# Designing a nanobody against a GSKIP domain-containing protein

The target was a GSKIP domain-containing protein from Atheliaceae.

Target sequence: MSVVSPGSPSLYNFDSDELERALEEQSFGISEFELEDSTSSLESSALVTLLEGEVVAISLSSRGYQLIRNPRSSSPRMGKIYEAIESLLQSVSPLYERKRRENLFAQLERWS

Starting nanobody, numbered sequentially along the chain: EVQLVESGGGLVQAGGSLRLSCVASGINAMLRPFAWYRQPPGNERDWVATITRTNIFYADSVKGRFTVSRDNAKNTLYLQMNSLEPEDTATYYCWDVPRWIWGQGTLVTVSS

A model of the two together, with the target as the first chain:
Amino acid sequence: MSVVSPGSPSLYNFDSDELERALEEQSFGISEFELEDSTSSLESSALVTLLEGEVVAISLSSRGYQLIRNPRSSSPRMGKIYEAIESLLQSVSPLYERKRRENLFAQLERWS
Amino acid sequence: EVQLVESGGGLVQAGGSLRLSCVASGINAMLRPFAWYRQPPGNERDWVATITRTNIFYADSVKGRFTVSRDNAKNTLYLQMNSLEPEDTATYYCWDVPRWIWGQGTLVTVSS
């Protein structure tokens, strides 16, 4: 029996460990994060303090990463799905983008 | 039920000072991230400051003039505003980050 197919219950369940690992890898470009307590088998979320100082809420589900709350927006940004957390963070944090570019440059210098 | 009540707003001349208070009821709120936002007349809410368990962040426009502090015993967050300018005129809101709850706001008017 297939465990992964359209319209069937998904074999994979998301938990907070995947989101936590993703955000830990982004420590160069964010100030801090805190996983939210209301984790489910279908979705996990975290409060992320940006280098700019504002806090946003990011979720991870089988569809990908999503900005689920942003205090600056009066319009919902729900529905934009990112495959990579880096893409989401670049969309909301110019300082993250700058730090990511700097970090990649430093890694390339080590390899040279 | 958790409520946030801002107070301390009023009319002040440019160069003056005010201290805003935000009282959180119902929980040990001061161990969690909080923020101050302001909404100038006819404009979107602007971020002012964030206080987390470990850090305090300020918007560039208020650095050196505004100071956030808290009194955990009173569940109260403070915003000390010095050297006020007419551009600081706004309704000031405190925001409970993890609960996504806003207070009702307190109006600050800075006259020239």
């Amino acid at each position: 029996m297939s465990v992964v197919s359209p319209g069937s219950p998904s074999l994979y369940n998301f938990d907070s460990d995947e989101l936590e690992r993703a955000l830990e890898e982004q420590s160069f470009g964010i100030s801090e994060f805190e996983l939210e307590d209301s984790t489910s088998s279908l979705e996990s979320s975290a409060l992320v303090t940006l280098l700019e100082g504002e806090v946003v809420a990011i979720s991870l589900s089988s569809r990908g990463y999503q900005l689920i709350r942003n205090p600056r927006s009066s319009s919902p940004r729900m529905g934009k799905i990112y495959e990579a957390i880096e893409s989401l963070l670049q969309s909301v944090s110019p300082l993250y983008e700058r730090k990511r570019r700097e970090n990649l440059f430093a890694q390339l210098e080590r390899w040279s | 039920e958790v409520q946030l009540v801002e107070s301390g707003g009023g009319l002040v001349q440019a160069g003056g000072s005010l201290r805003l208070s935000c009282v959180a009821s119902g929980i040990n709120a001061m161990l969690r991230p909080f923020a101050w936002y302001r909404q100038p007349p006819g404009n979107e809410r602007d971020w002012v400051a964030t206080i987390t368990r470990t850090n305090i962040f300020y918007a560039d426009s208020v650095k050196g003039r505004f100071t956030v502090s808290r009194d955990n015993a009173k569940n109260t967050l403070y915003l000390q505003m010095n050297s006020l300018e007419p551009e600081d005129t706004a309704t000031y809101y405190c925001w409970d980050v993890p609960r996504w709850i806003w207070g009702q706001g307190t109006l600050v008017t800075v006259s020239s």

All structures here were computed, and each verdict on binding is a prediction drawn from a modelled interface, not a measurement.

## The CDR2 and CDR3 loops

Round 1 introduced T54F/V97I into the nanobody, and predicted affinity rose. In CDR3, V97 had rested against target V55, while the longer isoleucine also reached target L47, covering more nonpolar surface. In CDR2, T54 had hydrogen-bonded to target E32, which the phenylalanine only grazed. That bond was evidently dispensable, though neither mutation could be credited alone. This design became the baseline.

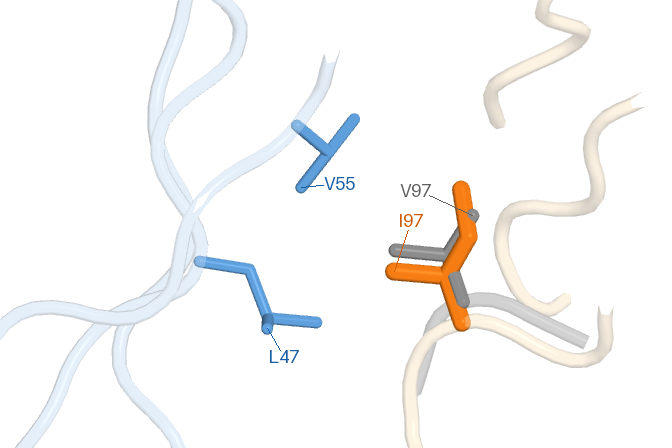
V97I beside target L47 and V55, with the old side chain in gray, the new one in orange and target residues in blue. Dashes in these pictures mark polar contacts in a single prediction; the text goes by what most predictions agree on, which may be fewer bonds.

Round 2 tried T50Y/I97Y/P98Y, with a strongly negative predicted effect. The complex could not be modelled with confidence, so the new contacts were unknown. Binder T50 had hydrogen-bonded to the backbone of target G53, I97 had covered target L47 and V55, and P98 had made only glancing contact. The tyrosines may have been too bulky for these sites.

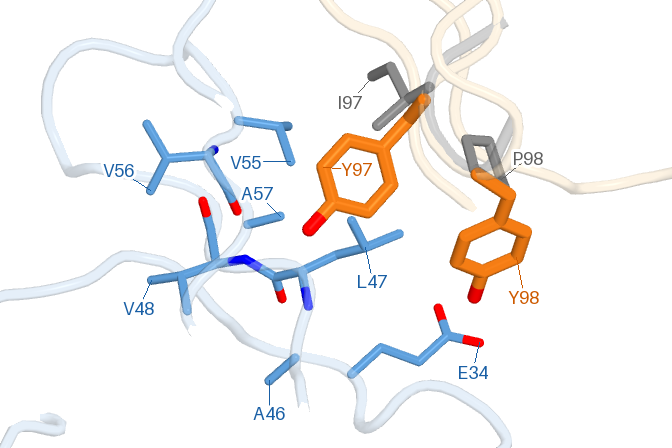
I97Y and P98Y overlaid on the baseline pose, near target E34, L47, V55 and V56.

With T50Y/I97H in round 3, predicted affinity fell sharply, again without a reliable pose. Keeping binder P98 was therefore no rescue. Suspicion fell on the shared T50Y, but a polar histidine ring could also have been a poor substitute for isoleucine against target L47 and V55.

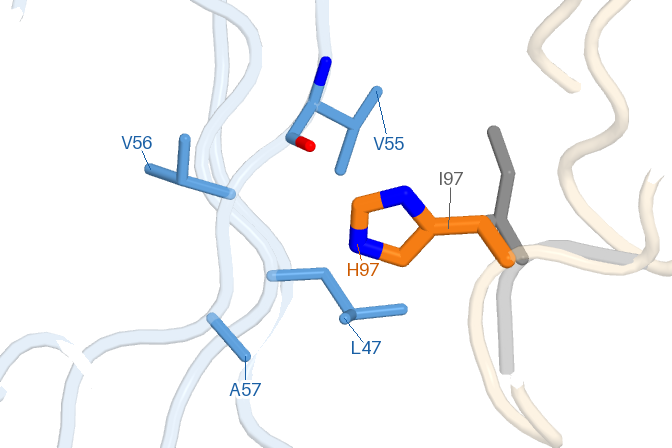
I97H superimposed on the baseline pose, near target L47, V55, V56 and A57.

Round 4, F54I/P98Q, left predicted binding essentially unchanged. Binder I54 brushed target E32 as the phenylalanine had. Unlike proline, Q98 could donate hydrogen bonds, and it engaged target E36 through its side chain and target R69 through its backbone. Other contacts shifted, including the loss of binder I97's packing on target L47, so gains and losses may have cancelled. The baseline stayed.

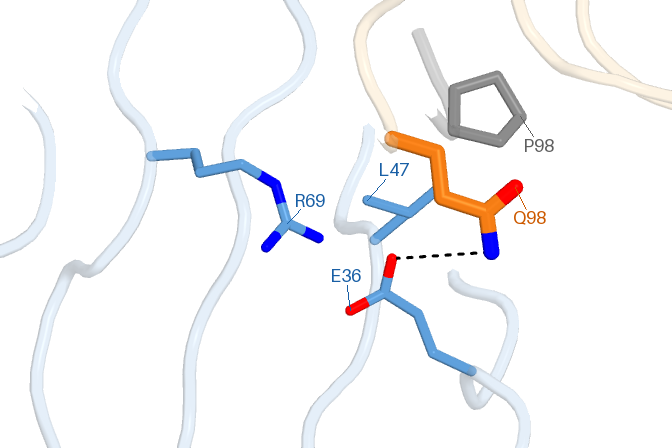
P98Q with target E36, L47 and R69.

## CDR2 and the target's acidic strand

In round 5, T52V/R53G/N55E greatly reduced predicted binding, and no trustworthy pose emerged. Binder T52 and N55 had hydrogen-bonded to target E32, and binder R53 had formed a salt bridge with target E34. The mutations removed these polar groups and added a negative charge near an acidic surface, a plausible cause of the loss.

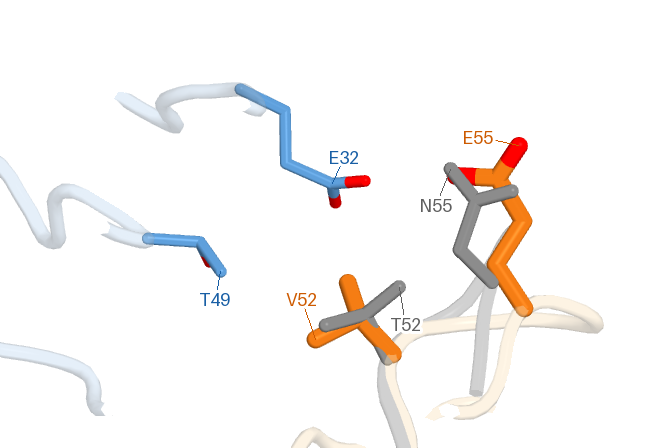
T52V and N55E placed on the baseline pose, beside target E32 and T49.

The predicted effect of T50V/N55Q/F57Y in round 6 was also strongly negative, and the binding geometry was uncertain. Valine matches threonine in size but lacks the hydroxyl with which binder T50 bound the backbone of target G53. Glutamine lengthened the side chain that had bonded to target E32, and tyrosine added a hydroxyl to a ring lying on target S31, T49 and G53. Their effects could not be separated.

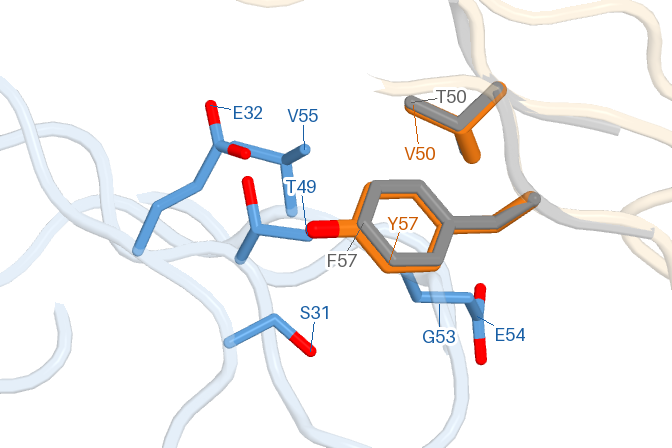
F57Y and T50V overlaid on the baseline pose, with target S31, E32, T49 and G53.

Round 7 paired R53T/F54I, and predicted affinity fell. The short, neutral T53 scarcely reached target E34, where arginine had made a salt bridge. Binder I54 still grazed target E32, and I97 lost contact with target L47. Since F54I and that same lost contact had been tolerated in round 4, the missing salt bridge was the likelier cause.

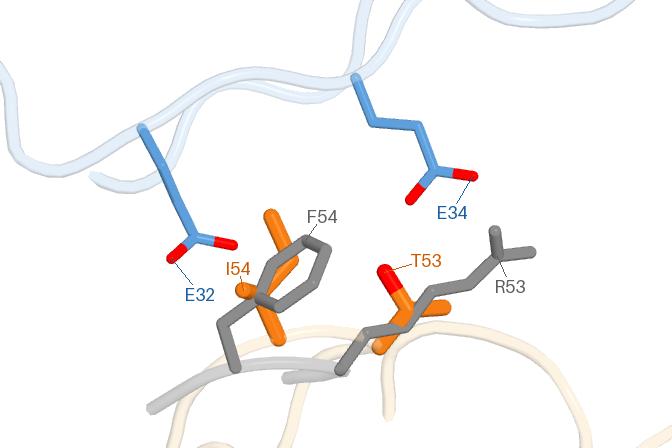
R53T and F54I near target E32 and E34.

Predicted binding was much reduced by T50I/T52L/R53M in round 8, which gave no dependable pose. These nonpolar side chains could not reproduce the threonines' hydrogen bonds to target G53 and E32, or the salt bridge to target E34. This face of CDR2 seemed to need polar partners for the target's carboxylates and exposed backbone.

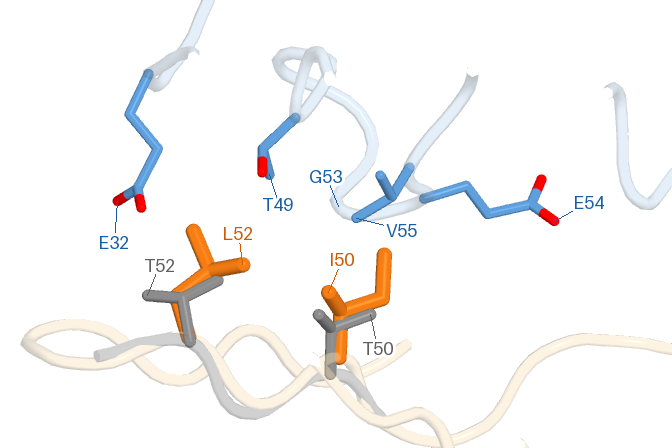
T50I and T52L superimposed on the baseline pose, near target E32, T49, G53 and V55.

Round 9 tested F57Y alone, and predicted binding was improved. The CDR2 ring stayed on target S31 and T49, lost contact with target G53, and now packed against and hydrogen-bonded to target E32. Binder R53 also gained packing on target E34. These contacts together may have accounted for the gain, and F57Y was unlikely to have caused the loss in round 6 by itself. This became the baseline.

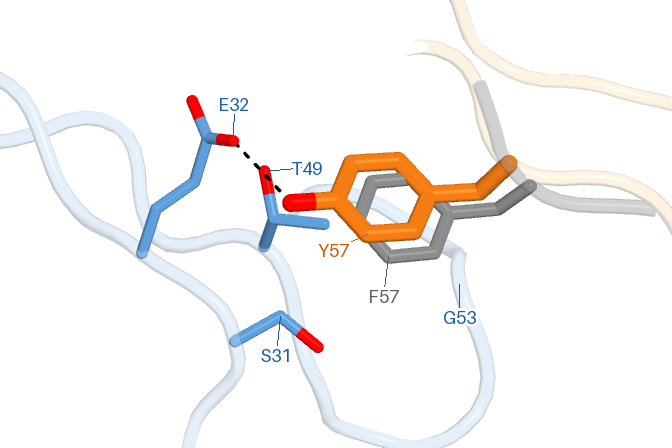
F57Y among target S31, E32, T49 and G53.

In round 10, T50Y/R53E/Y57W sent predicted affinity steeply down, leaving no credible pose. Glutamate at binder position 53 would be expected to repel target E34, the arginine's former partner. The other mutations put larger rings in place of the side chains that had hydrogen-bonded to target G53 and E32.

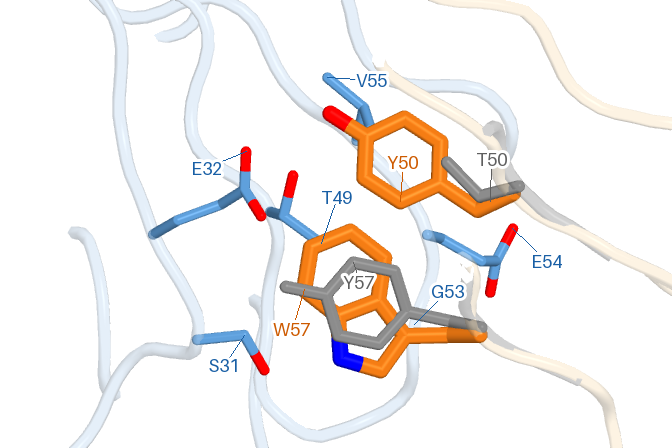
Y57W and T50Y placed on the baseline pose, with target S31, E32, T49 and G53.

## CDR1, CDR3 and the target's R69 loop

Round 11 brought P33T/P98N/W100D, and the predicted effect was positive. In CDR1, T33 kept the proline's contact with target L47. In CDR3, N98 exchanged packing on target L47 for a hydrogen bond to target E36. Binder W100 had spread across target R69, N70, P71 and P76, whereas D100 touched only R69. An acid may suit that arginine-bearing loop, although no salt bridge was seen. Binder R45 also gained a backbone hydrogen bond to target R72. No single mutation could claim the gain, and all were carried into the new baseline.

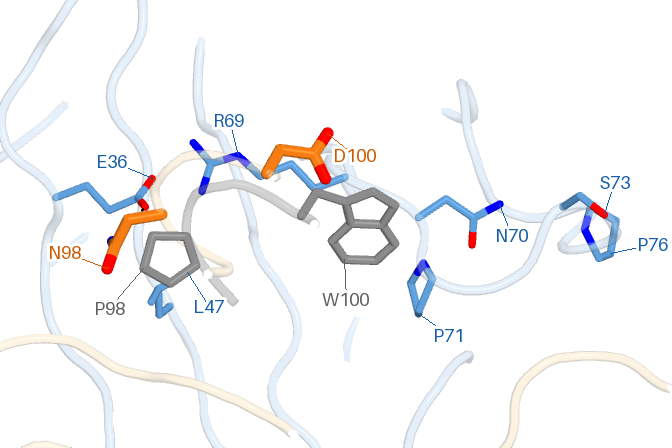
W100D and P98N with target E36, L47, R69 and P71.

The reversion I97V in round 12 made no appreciable difference to predicted binding. Valine kept the packing on target L47 and V55 and the backbone hydrogen bond to target R69, although the bonds from binder R45 and N98 disappeared. In this background either branched hydrophobe appeared sufficient, and the baseline kept isoleucine.

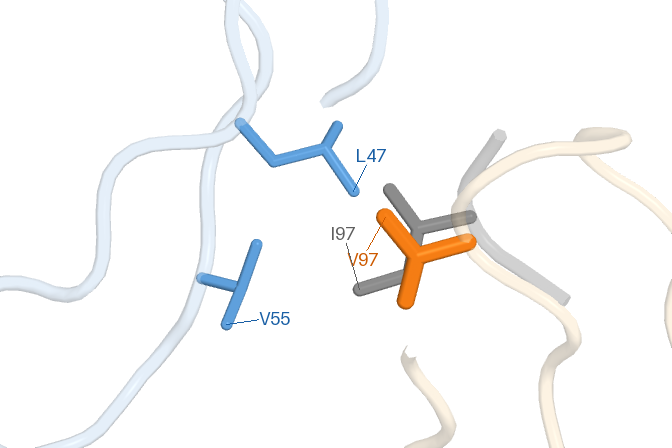
I97V against target L47 and V55.

Round 13 combined F54R/N98T/R99V, and predicted affinity held level. Where phenylalanine had hardly touched the target, binder R54 formed a salt bridge with target E32 and a hydrogen bond to the backbone of target F33. However, binder T98 lost the bond to target E36, and position 99 made no lasting contact before or after. The new polar contacts brought no net benefit, and the baseline stood.

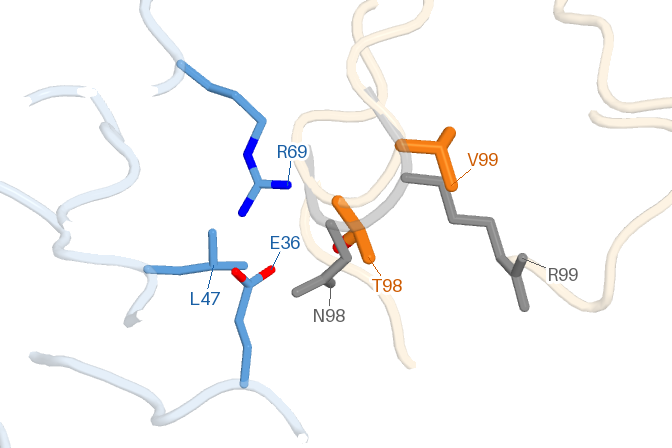
N98T and R99V, shown with target E36, L47 and R69.

## The target's E32 and E34 and the G53 turn

T52R/F54K, in round 14, reduced predicted binding. Binder R52 replaced threonine's hydrogen bond to target E32 with salt bridges to target E32 and E34, while K54 made no stable contact. Meanwhile binder Y57 lost packing on target S31 and E32, and T50 lost it on target V55. The long arginine may have disturbed its neighbours' fit despite its complementary charge, though it was not tested alone.

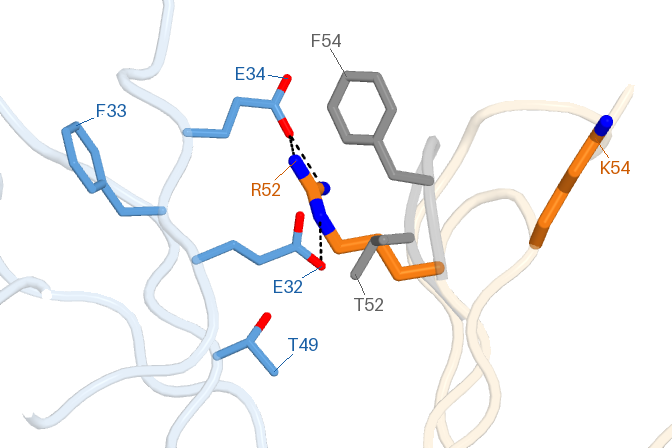
T52R and F54K near target E32, F33, E34 and T49.

Round 15 tried T33Y/T50Y, and predicted affinity fell a long way. Binder Y33 kept contact with target L47 and added a hydrogen bond to target E34. Binder Y50 lay against target E54 and V55 but lacked threonine's bond to the backbone of target G53. In the framework, Y37 lost its hydrogen bond to target E54, and both Y37 and W47 lost packing there, although binder D46 gained a salt bridge to target R72. A large ring at position 50 may have pushed the framework off target E54.

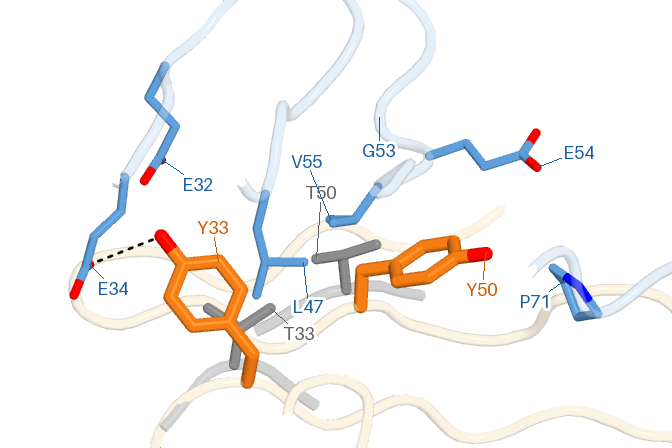
T33Y and T50Y with target E34, L47, G53, E54 and V55.

## The margins of the interface

Predicted binding was unchanged by F54H in round 16. Histidine, like phenylalanine, only skimmed target E32, and binder N98 gained a backbone hydrogen bond to target R69. Position 54 seemed too peripheral for the choice of ring to matter, and the baseline was retained.

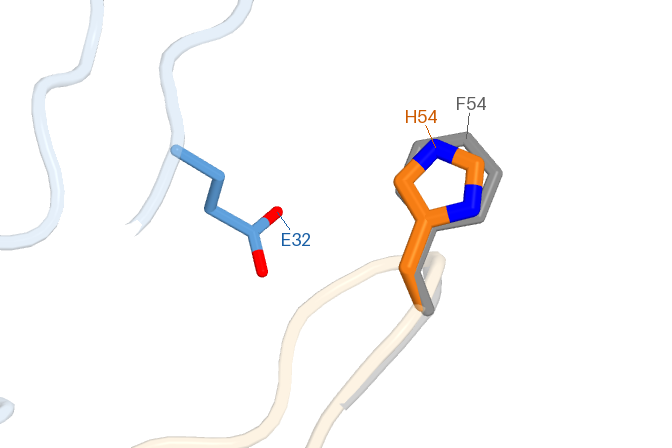
F54H beside target E32.

Round 17, I56T/N98T, had a neutral predicted effect and was not carried forward. Binder position 56 had no persistent target contact with either side chain. T98 again gave up the hydrogen bond to target E36, while binder T33, W95 and I97 picked up packing. That bond was apparently replaceable.

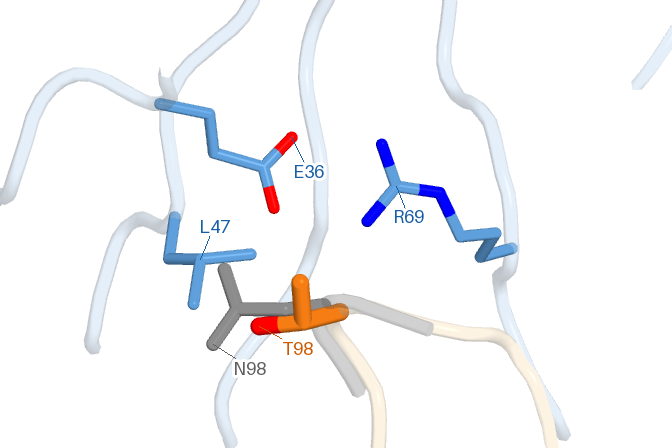
N98T near target E36, L47 and R69.

With Y57N in round 18, predicted affinity stayed about the same. Asparagine kept only the contact with target G53, giving up tyrosine's packing on target S31, E32 and T49 and its hydrogen bond to E32. The contacts did not readily explain this tolerance, which cautioned against attributing round 9 to that bond alone. The baseline kept tyrosine.

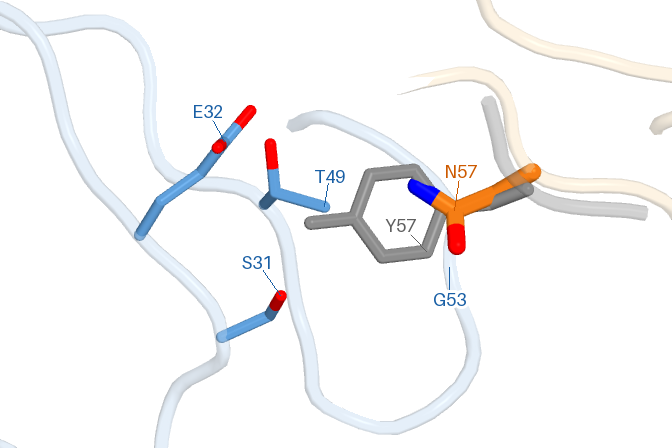
Y57N with target S31, E32, T49 and G53.

Round 19 made M30S in CDR1, and predicted binding was unchanged. Neither side chain held a contact with the target, so there was probably little to gain or lose, despite small shifts elsewhere. The baseline remained.

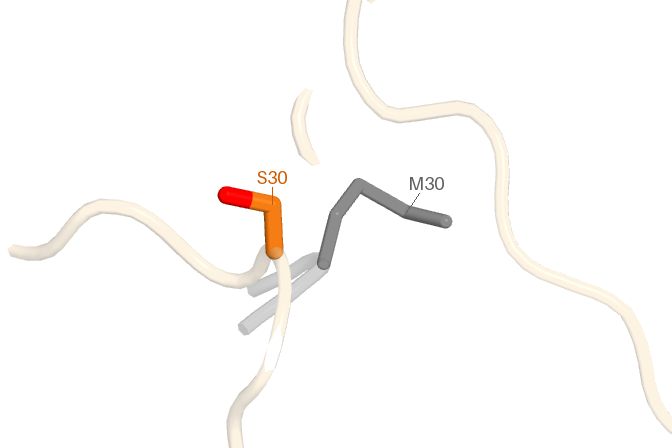
M30S, with no target residue close enough to be drawn.

## What the target wants from a binder

The best design was the one from round 11, carrying P33T/T54F/F57Y/V97I/P98N/W100D. Its interface was modelled with confidence, and its predicted binding was greatly improved over the start.

Final sequence: EVQLVESGGGLVQAGGSLRLSCVASGINAMLRTFAWYRQPPGNERDWVATITRFNIYYADSVKGRFTVSRDNAKNTLYLQMNSLEPEDTATYYCWDINRDIWGQGTLVTVSS

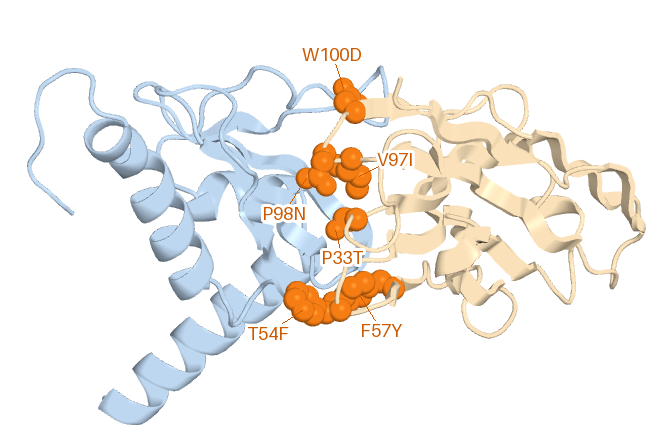
The whole final complex, with the target in pale blue, the binder in pale orange and side chains that differ from the start as orange spheres.

The predictions favored a polar CDR2 matched to the target's acidic strand: binder T52 and N55 hydrogen-bonding to target E32, and a positive R53 paired with target E34. They favored a small hydrogen-bond donor, T50, at the backbone of target G53, with framework Y37 and W47 seated on target E54. Every design that changed binder position 50, 52, 53 or 55 fared worse, though always with other mutations present.

On target L47 and V55, the predictions favored isoleucine or valine at binder position 97, with T33 alongside. Binder W95 and W102 covered target P71, and the smaller polar N98 and D100 were favored together with T33. Tyrosine outperformed phenylalanine at binder position 57, and asparagine later did about as well as tyrosine. Binder positions 30, 54, 56, 98 and 99 tolerated substitution.

The predictions argued against bulky or purely nonpolar residues at binder positions 50 and 52, aromatic rings at 97, and acids facing target E32 and E34. Extra salt bridges or hydrogen bonds brought no predicted gain in designs that lost packing nearby.